Q: The target is a two-component system response regulator from an unclassified Bradyrhizobium, possibly just one domain of it.

Target sequence: MPLVFVVDDDTDVIVSLRFLLETEGFSVRTFRSADSLLNAITMDGADCLMIDHRMPGMRGVDLAGLLRERDIDTPIILIAGHPDTSIPAKAAAAGIRHVLVKPACRGRLSGHIWDAISSDSRAFAR

Starting minibinder sequence: DEEEEEEERGDRKTREALKRLVREILELAQDRENGKEVSKKTIRRLWRAFIRRFRRLGPREAEEFSDIIEELWELLID

Backbone model:
């Protein structure tokens, strides 16, 4: 089963998202801070990261950039509750192809995760 | 027999309460789509009431409610 790391400081959001992903057949680990994520992804790895853009201390796009600077190429899905015109440019700079912005009324979270994993051909490349 | 019936009655009450909460959540989501402001406090109240009862369900029964949990998740994110 794919392992998804979820980063968000809001407990209600984490619990709802974990349940959604587990119902879709994903294994989920949750993190409430950028530091705890950085330790876990370095030690254990994951198939996909779901990162909340608005976190205390560090924006999600900035965390994504830091991950790339450290040669962590795990597919990233950025979650943004509000439209922000600067997000597309910063996401592109961090190699983020998957940004979910409210409203995602036809949300198919599993589809987005599988697309992110499949777009990263590292597992299937020679 | 009586213990089995009471457990089944308890499960039915839980499912009925969840269905009422689903109706409330869907009305709230519709209000937001129609441009009405929906308070974060109300969203969290409904979510916490829902998850408290939802946790009593088995995995198969829980799948029935995945769409509503996604709606709540979307309502919760900023």
């Amino acid at each position: 089963m794919p392992l998804v790391f979820v980063v968000d400081d809001d407990t209600d959001v984490i619990v709802s998202l974990r349940f959604l992903l587990e119902t879709e057949g994903f294994s989920v680990r949750t993190f409430r801070s950028a530091d705890s994520l950085l330790n876990a992804i370095t030690m254990d790895g994951a198939d996909c990261l779901m990162i909340d853009h608005r976190m205390p201390g560090m924006r999600g796009v900035d965390l994504a950039g830091l991950l790339r600077e450290r040669d962590i190429d795990t597919p990233i899905i950025l979650i943004a509750g509000h439209p922000d015109t600067s997000i597309p440019a910063k996401a592109a700079a961090a190699g983020i192809r998957h940004v979910l912005v409210k409203p995602a009324c036809r949300g198919r979270l599993s589809g987005h995760i599988w697309d992110a994993i499949s777009s990263d051909s590292r597992a299937f490349a020679r | 027999d009586e213990e089995e019936e009471e457990e089944e009655r308890g499960d039915r009450k839980t499912r009925e309460a969840l269905k009422r909460l689903v109706r409330e959540i869907l009305e709230l989501a519709q209000d937001r789509e129609n441009g009405k402001e929906v308070s974060k406090k109300t969203i969290r109240r409904l979510w916490r009431a829902f998850i408290r009862r939802f946790r009593r369900l088995g995995p198969r029964e829980a799948e029935e409610f995945s769409d509503i949990i996604e709606e709540l998740w979307e309502l919760l994110i900023d």

A: All structures here are computer models, and the binding outcomes are predicted from them rather than measured.

Q: What does L76→W, in the binder's third helix, do?

A: It is predicted to impair binding. L76 rests against the target's D12 and V13, and with tryptophan there the complex cannot be modeled reliably. The large ring may not fit that space. The starting design remains the current lead.

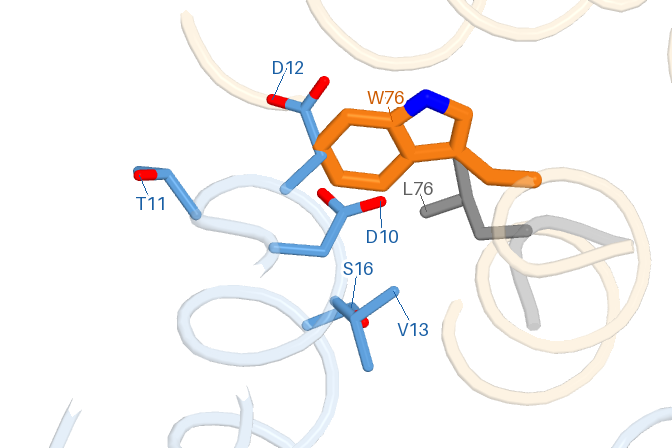
L76→W is overlaid on the earlier pose near target D12 and V13, with the old side chain gray, the new one orange and target residues blue. The close-ups each come from a single predicted structure, whose polar contacts are dashed; some don't hold up in repeat predictions, and the text doesn't count them.

Q: What about F54→L in helix 2, E70→P in helix 3 and I77→F in the tail?

A: Predicted affinity is lower, so none is kept. The original residues contact the target's F19, L20 and V13, respectively, and E70 also hydrogen-bonds to the backbone of target G107. The variant's placement is uncertain. Proline tends to disrupt helices, making it a suspect, but its effect is not isolated.

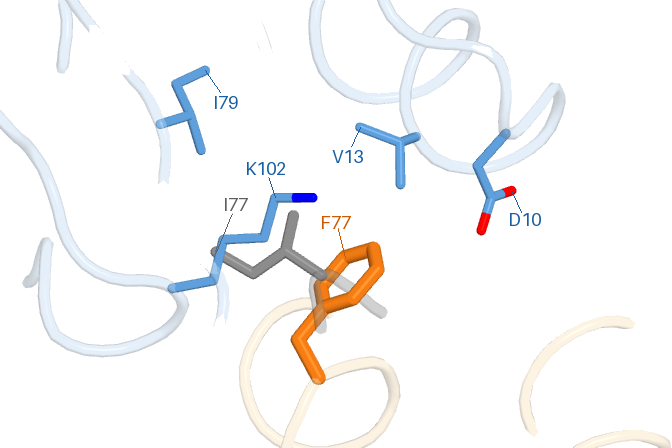
I77→F is shown with target D10, V13, I79 and K102.

Q: And F54→W alone?

A: This is predicted to improve binding, and the design becomes the current lead. Both rings lie against target F19, an aromatic residue suited to a hydrophobic partner. Elsewhere, binder E74 gains contact with target R106, while binder D78 loses a hydrogen bond to target H82. The benefit may come from these wider adjustments rather than from ring size.

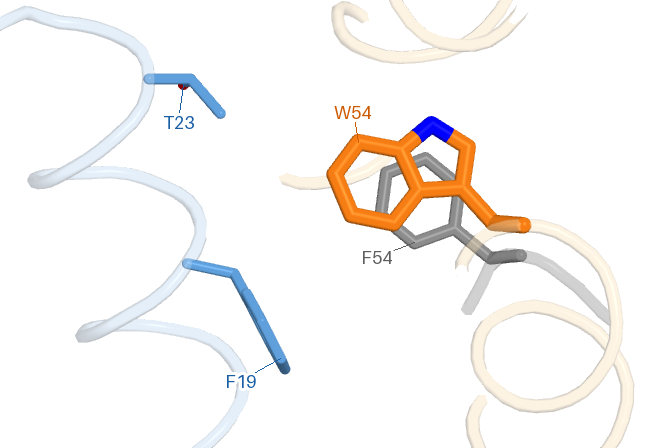
F54→W is shown with target F19 and T23.

Q: How do R44→Y in helix 2 and D78→N at the C-terminus fare?

A: They are expected to reduce affinity sharply and are dropped. R44 forms salt bridges with the target's D10 and D12, which neutral tyrosine cannot do. D78 bonds to target G81 through its backbone, as asparagine could in principle. That points toward the lost arginine, though no dependable model of the variant confirms it.

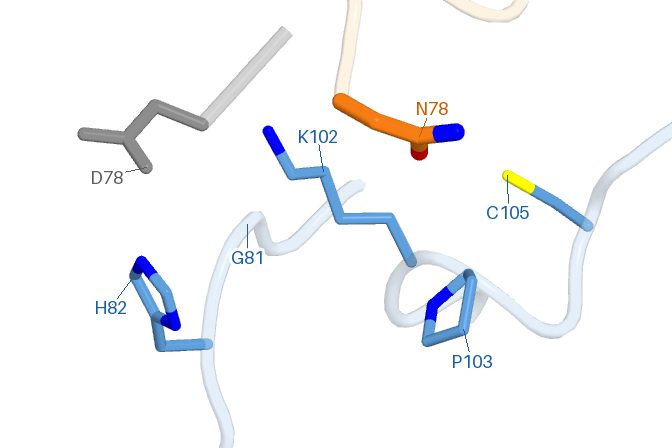
D78→N is overlaid on the earlier pose near target G81, H82 and K102.

Q: Next come R48→K in helix 2 and E74→D in helix 3.

A: The pair is predicted to be very harmful, so the current lead stands. R48 forms a salt bridge with target D12, and E74 another with target R106. Both replacements keep the charge but shorten the reach, which might matter. With no trustworthy pose, neither can be singled out.

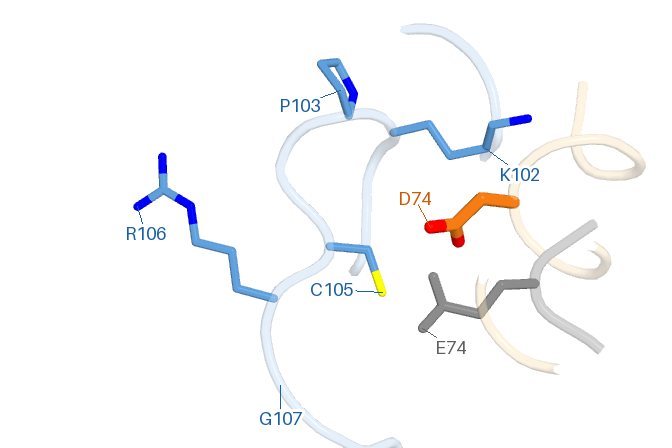
E74→D is shown with target K102, C105 and R106.

Q: What happens with R44→H and I51→V, both in helix 2?

A: Predicted affinity is much lower, and both are discarded. Histidine is short and mostly uncharged, a poor substitute for arginine beside the target's D10 and D12. Valine offers less surface than the isoleucine that meets target F19. Either could contribute, but the new contacts cannot be modeled with confidence.

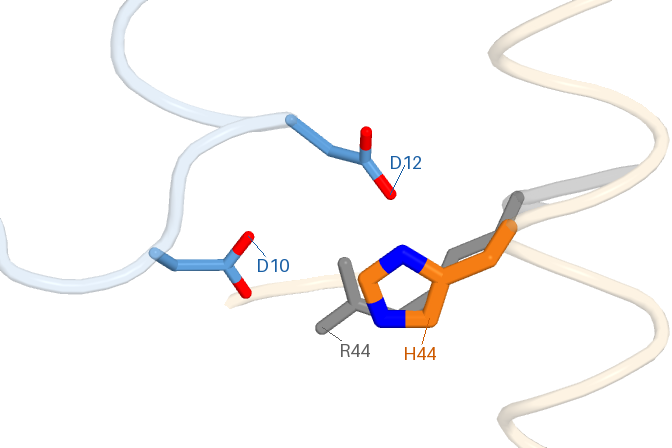
R44→H is shown with target D10 and D12.

Q: What about A29→D and R32→F in helix 1?

A: These are predicted to impair binding severely and are not kept. A29 has no consistent contact with the target, while R32 sits against the similarly charged target K102. Removing that repulsion might seem useful, yet the variant has no reliable docked position. The contacts leave this unexplained.

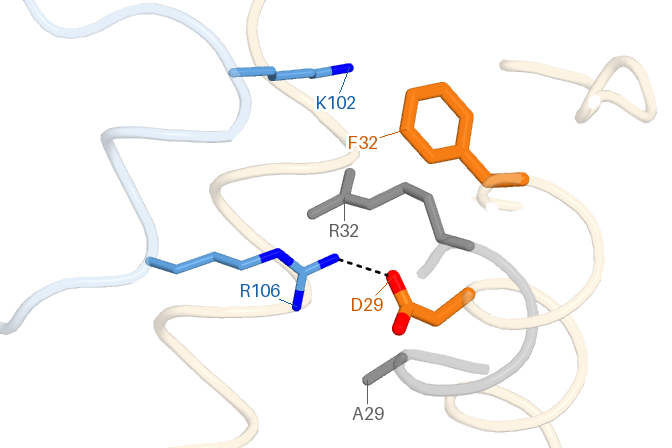
A29→D and R32→F are shown with target K102 and R106.

Q: And K19→N, also in the binder's first helix?

A: A large drop in affinity is expected, so the lysine stays. It makes no lasting contact with the target, yet the variant's binding position becomes uncertain. Asparagine is less favorable in helices, so an effect on the binder's own fold is possible.

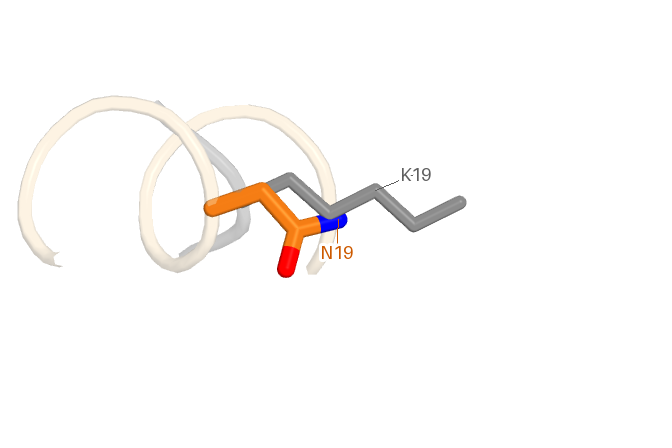
K19→N is overlaid on the earlier pose, with no target residue near enough to draw.

Q: What does D67→E in helix 3 do?

A: It is predicted to be very harmful here and is dropped. D67 does not consistently touch the target, and glutamate adds only one methylene group. No reliable complex emerges, and the contacts give no reason why.

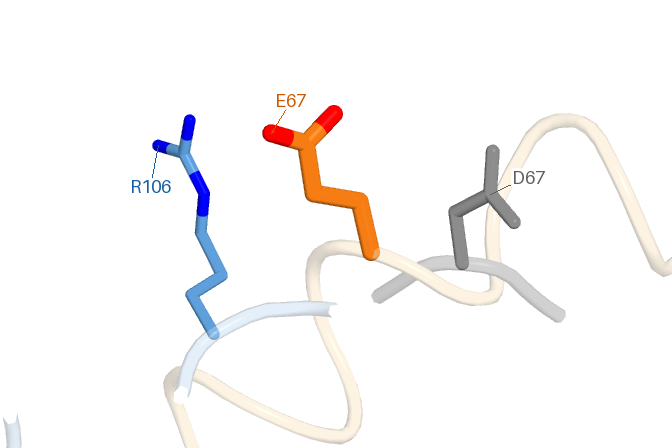
D67→E is shown with target R106.

Q: The next design combines R32→D in helix 1 with E63→R and E74→W in helix 3.

A: It is expected to enhance affinity and becomes the current lead. The binder shifts on the target. Where E74 paired with target R106, W74 lies against the target's I79, L100, V101, K102 and A104, and its backbone hydrogen-bonds to K102. This largely hydrophobic patch plausibly suits a broad ring.

Position 32 no longer sets a positive charge against target K102, and R63 hydrogen-bonds to the backbone of target T23. Binder D67 also gains a salt bridge with target R108. The tryptophan's contacts stand out, but the credit belongs to the combination.

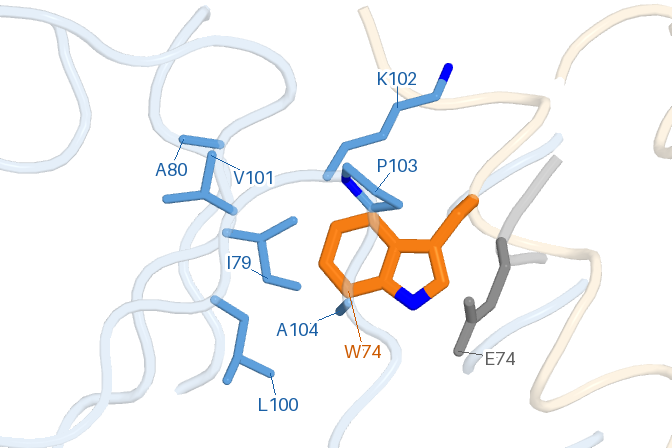
E74→W is shown with target I79, L100, V101, K102 and A104.

Q: How about R48→K with W54→L, both in helix 2?

A: Predicted affinity is higher, making this the current lead. K48 only grazes target D12, where arginine formed a salt bridge. L54 keeps contact with target F19 but gives up target L20, while binder I51 regains F19. The smaller side chains may let the helix settle differently. Both appeared in earlier unfavorable combinations, so those outcomes were not verdicts on each residue.

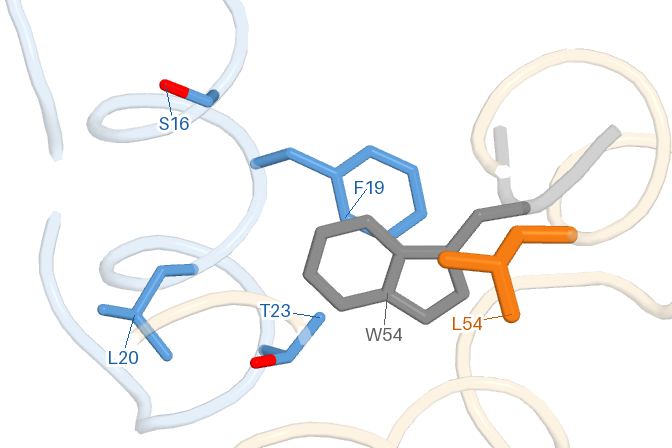
W54→L is shown with target S16, F19, L20 and T23.

Q: What about D32→S in helix 1 and W47→L in helix 2?

A: Together they are predicted to be helpful, and both are carried forward. Position 32 loses a marginal contact with target K102. W47 covered the target's D12, V15 and S16, whereas leucine meets only S16. However, binder I51, R55 and E70 gain contacts with the target's S16, F19 and R108, respectively. Less bulk may let those residues approach more closely.

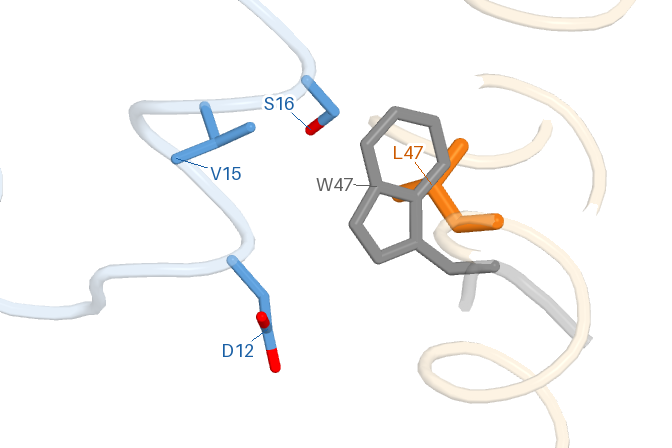
W47→L is shown with target D12, V15 and S16.

Q: Now A62→R, D67→E and I69→F, all in helix 3?

A: This design is predicted to improve binding and takes over as the current lead. F69 keeps isoleucine's contacts with the target's F19 and L20 and adds S16, perhaps covering that helix face better. R62 only brushes the target's F19 and T23, where alanine rested on F19. E67 still touches target R108 but loses the salt bridge, and binder W74 gains contact with target L109.

D67→E was predicted to be very harmful alone in an earlier pose. Either the new setting accommodates it or its companions outweigh it.

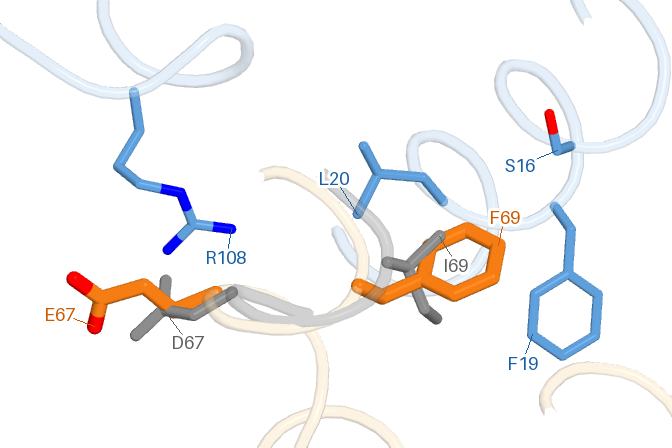
I69→F and D67→E are shown with target S16, F19, L20 and R108.

Q: What does E70→S, in the same helix, do?

A: It is expected to reduce affinity, so glutamate stays. E70 lies along the target's L20, R108 and L109, forming a salt bridge with R108 and a hydrogen bond to the L109 backbone. Serine loses both bonds and scarcely reaches the leucines. This single replacement suggests that the site rewards both length and negative charge.

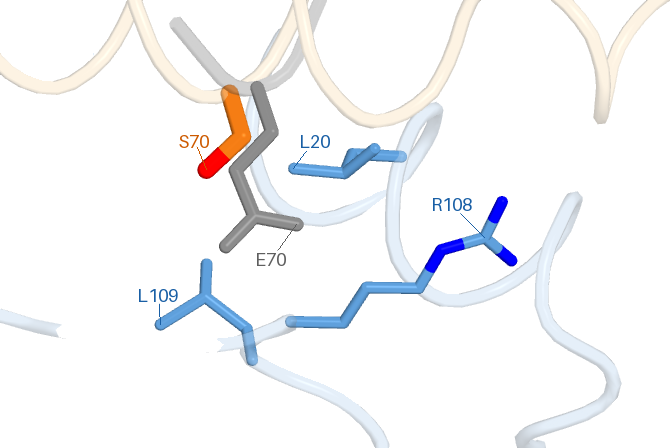
E70→S is shown with target L20, R108 and L109.

Q: And E24→Q and Q30→E in the binder's first helix, with P59→L in its third?

A: They are predicted to be harmless but bring no gain, so the current lead is unchanged. Binder positions 24 and 30 stay clear of the target before and after. L59 adds only a glancing contact with target T23, apparently too little to matter.

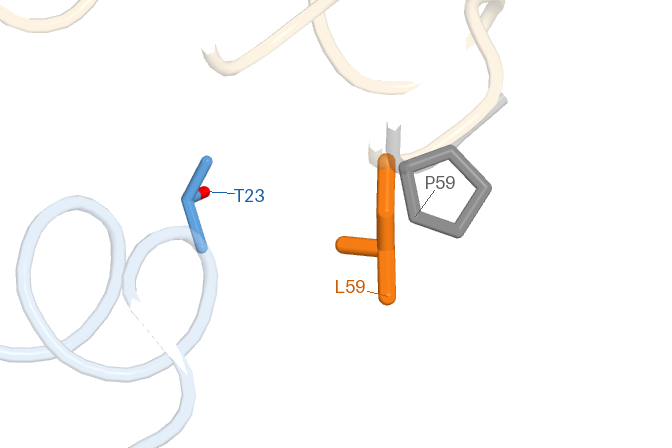
P59→L is shown with target T23.

Q: How do R44→I and I51→W in helix 2 fare with L76→N in helix 3?

A: Predicted affinity falls steeply, and all are rejected. I44 still touches target D12 but loses the salt bridges to it and target D10. W51 keeps target F19 and loses S16. Polar N76 hardly meets the target's D12 and V13, which leucine covered. The blame cannot be divided, although every design lacking R44 has a much poorer prediction.

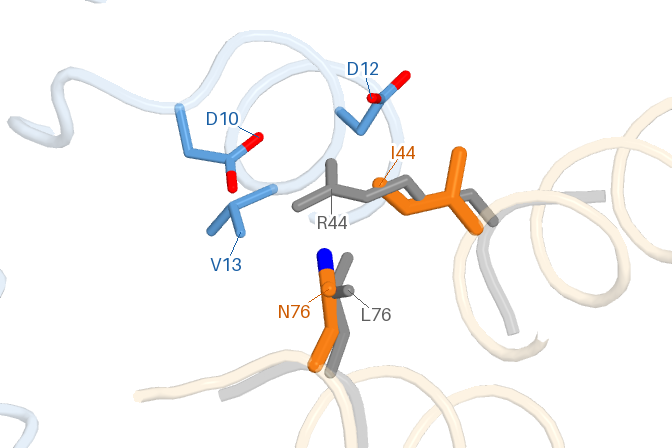
L76→N and R44→I are shown with target D10, D12 and V13.

Q: What about S66→T and E67→T in helix 3, with D78→Y at the end?

A: Predicted affinity is about the same, so these are not adopted. T66 preserves serine's hydrogen bond to target E24 and adds contacts with the target's L20, T23 and R108. T67 hydrogen-bonds to R108, which glutamate simply leaned against, and Y78 engages target H82 instead of G81. Meanwhile, binder W74 loses its backbone bond to target K102. Gains and losses may cancel.

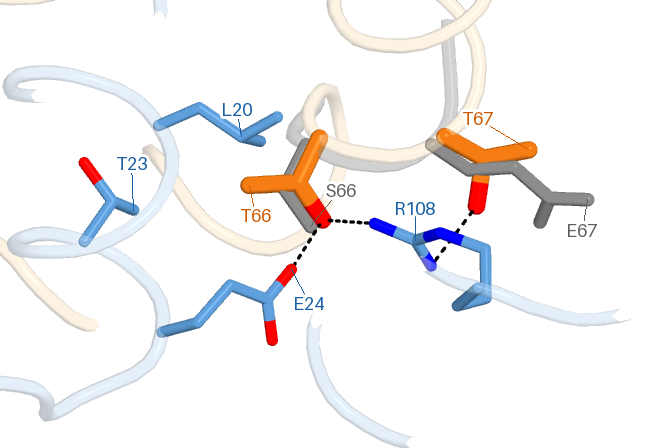
S66→T and E67→T are shown with target L20, T23, E24 and R108.

Q: And R20→K with S32→D, in the binder's first helix?

A: No real change in binding is predicted, and the current lead stays. Neither position engages the target before or after, although binder W74 loses contact with target A104. Serine and aspartate seem similarly acceptable at position 32.

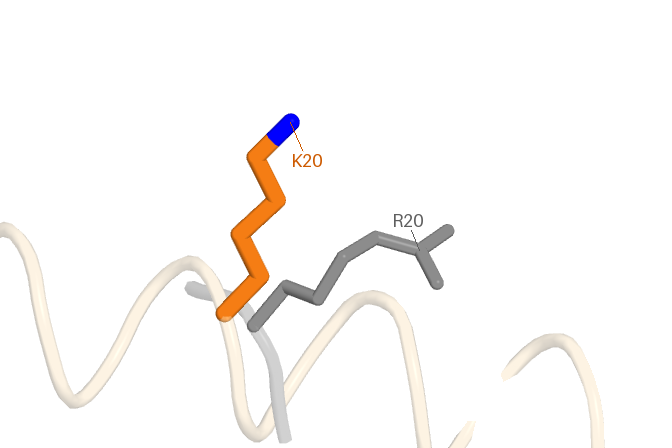
R20→K is shown, with no target residue near enough to draw.

Q: What does I43→V in helix 2 do?

A: It is predicted to be neutral and is not kept. Neither side chain makes regular contact with the target, so trimming a methyl group probably leaves the interface undisturbed.

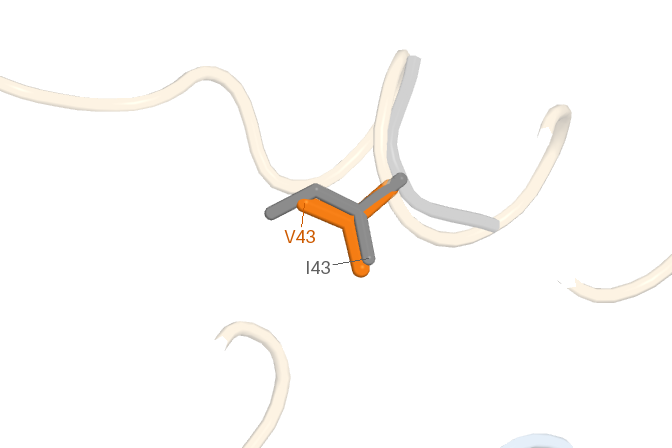
I43→V is shown, with no target residue near enough to draw.

Q: Which design is best overall?

A: It is the one completed by A62→R, D67→E and I69→F, which also carries R32→S, W47→L, R48→K, F54→L, E63→R and E74→W relative to the start. Its predicted affinity is far higher, and its interface is modeled with confidence.

Final sequence: DEEEEEEERGDRKTREALKRLVREILELAQDSENGKEVSKKTIRRLLKAFIRRLRRLGPRERREFSEIFEELWWLLID

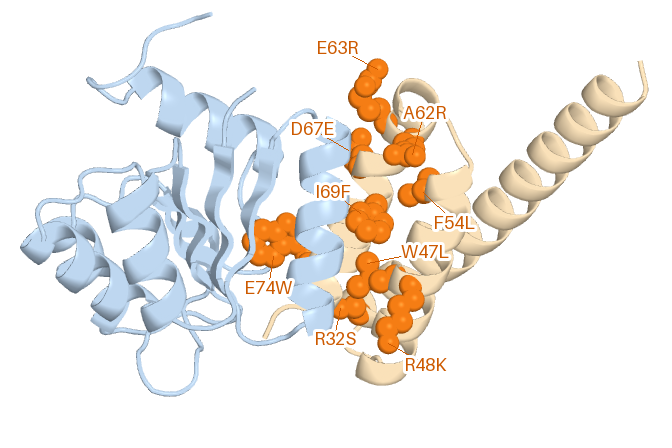
The final complex is shown with the target pale blue, the binder pale orange and side chains that differ from the start as orange spheres.

Q: What does this target want from a binder?

A: The predictions favor hydrophobic side chains from the binder's second and third helices. Binder L47, I51, L54 and F69 cover the target helix bearing S16, F19 and L20, while binder L76 and I77 meet target V13. Two tryptophans extend that surface: W73 reaches the target's V13, L17, I79 and L109, and W74 the patch around I79, L100 and A104. W73 is never replaced, so its importance is inferred from contacts alone.

Around this core, the models favor complementary charges: binder R44 facing the target's D10 and D12, binder K48 bridging to D12 in the final model, and binder E70 reaching target R108. Hydrogen bonds from binder S66 to target E24, and from the backbone near the binder's C-terminus to target K102 and G81, complete the interface.

The predictions argue against shortening E70 to serine or enlarging L76 to tryptophan. Removing R44's charge or putting proline in the middle of helix 3 also looks risky, though both appear only in combinations. More bulk or more contacts need not raise predicted affinity, since leucines suffice at binder positions 47 and 54, and a replacement disfavored in one pose may be acceptable in another.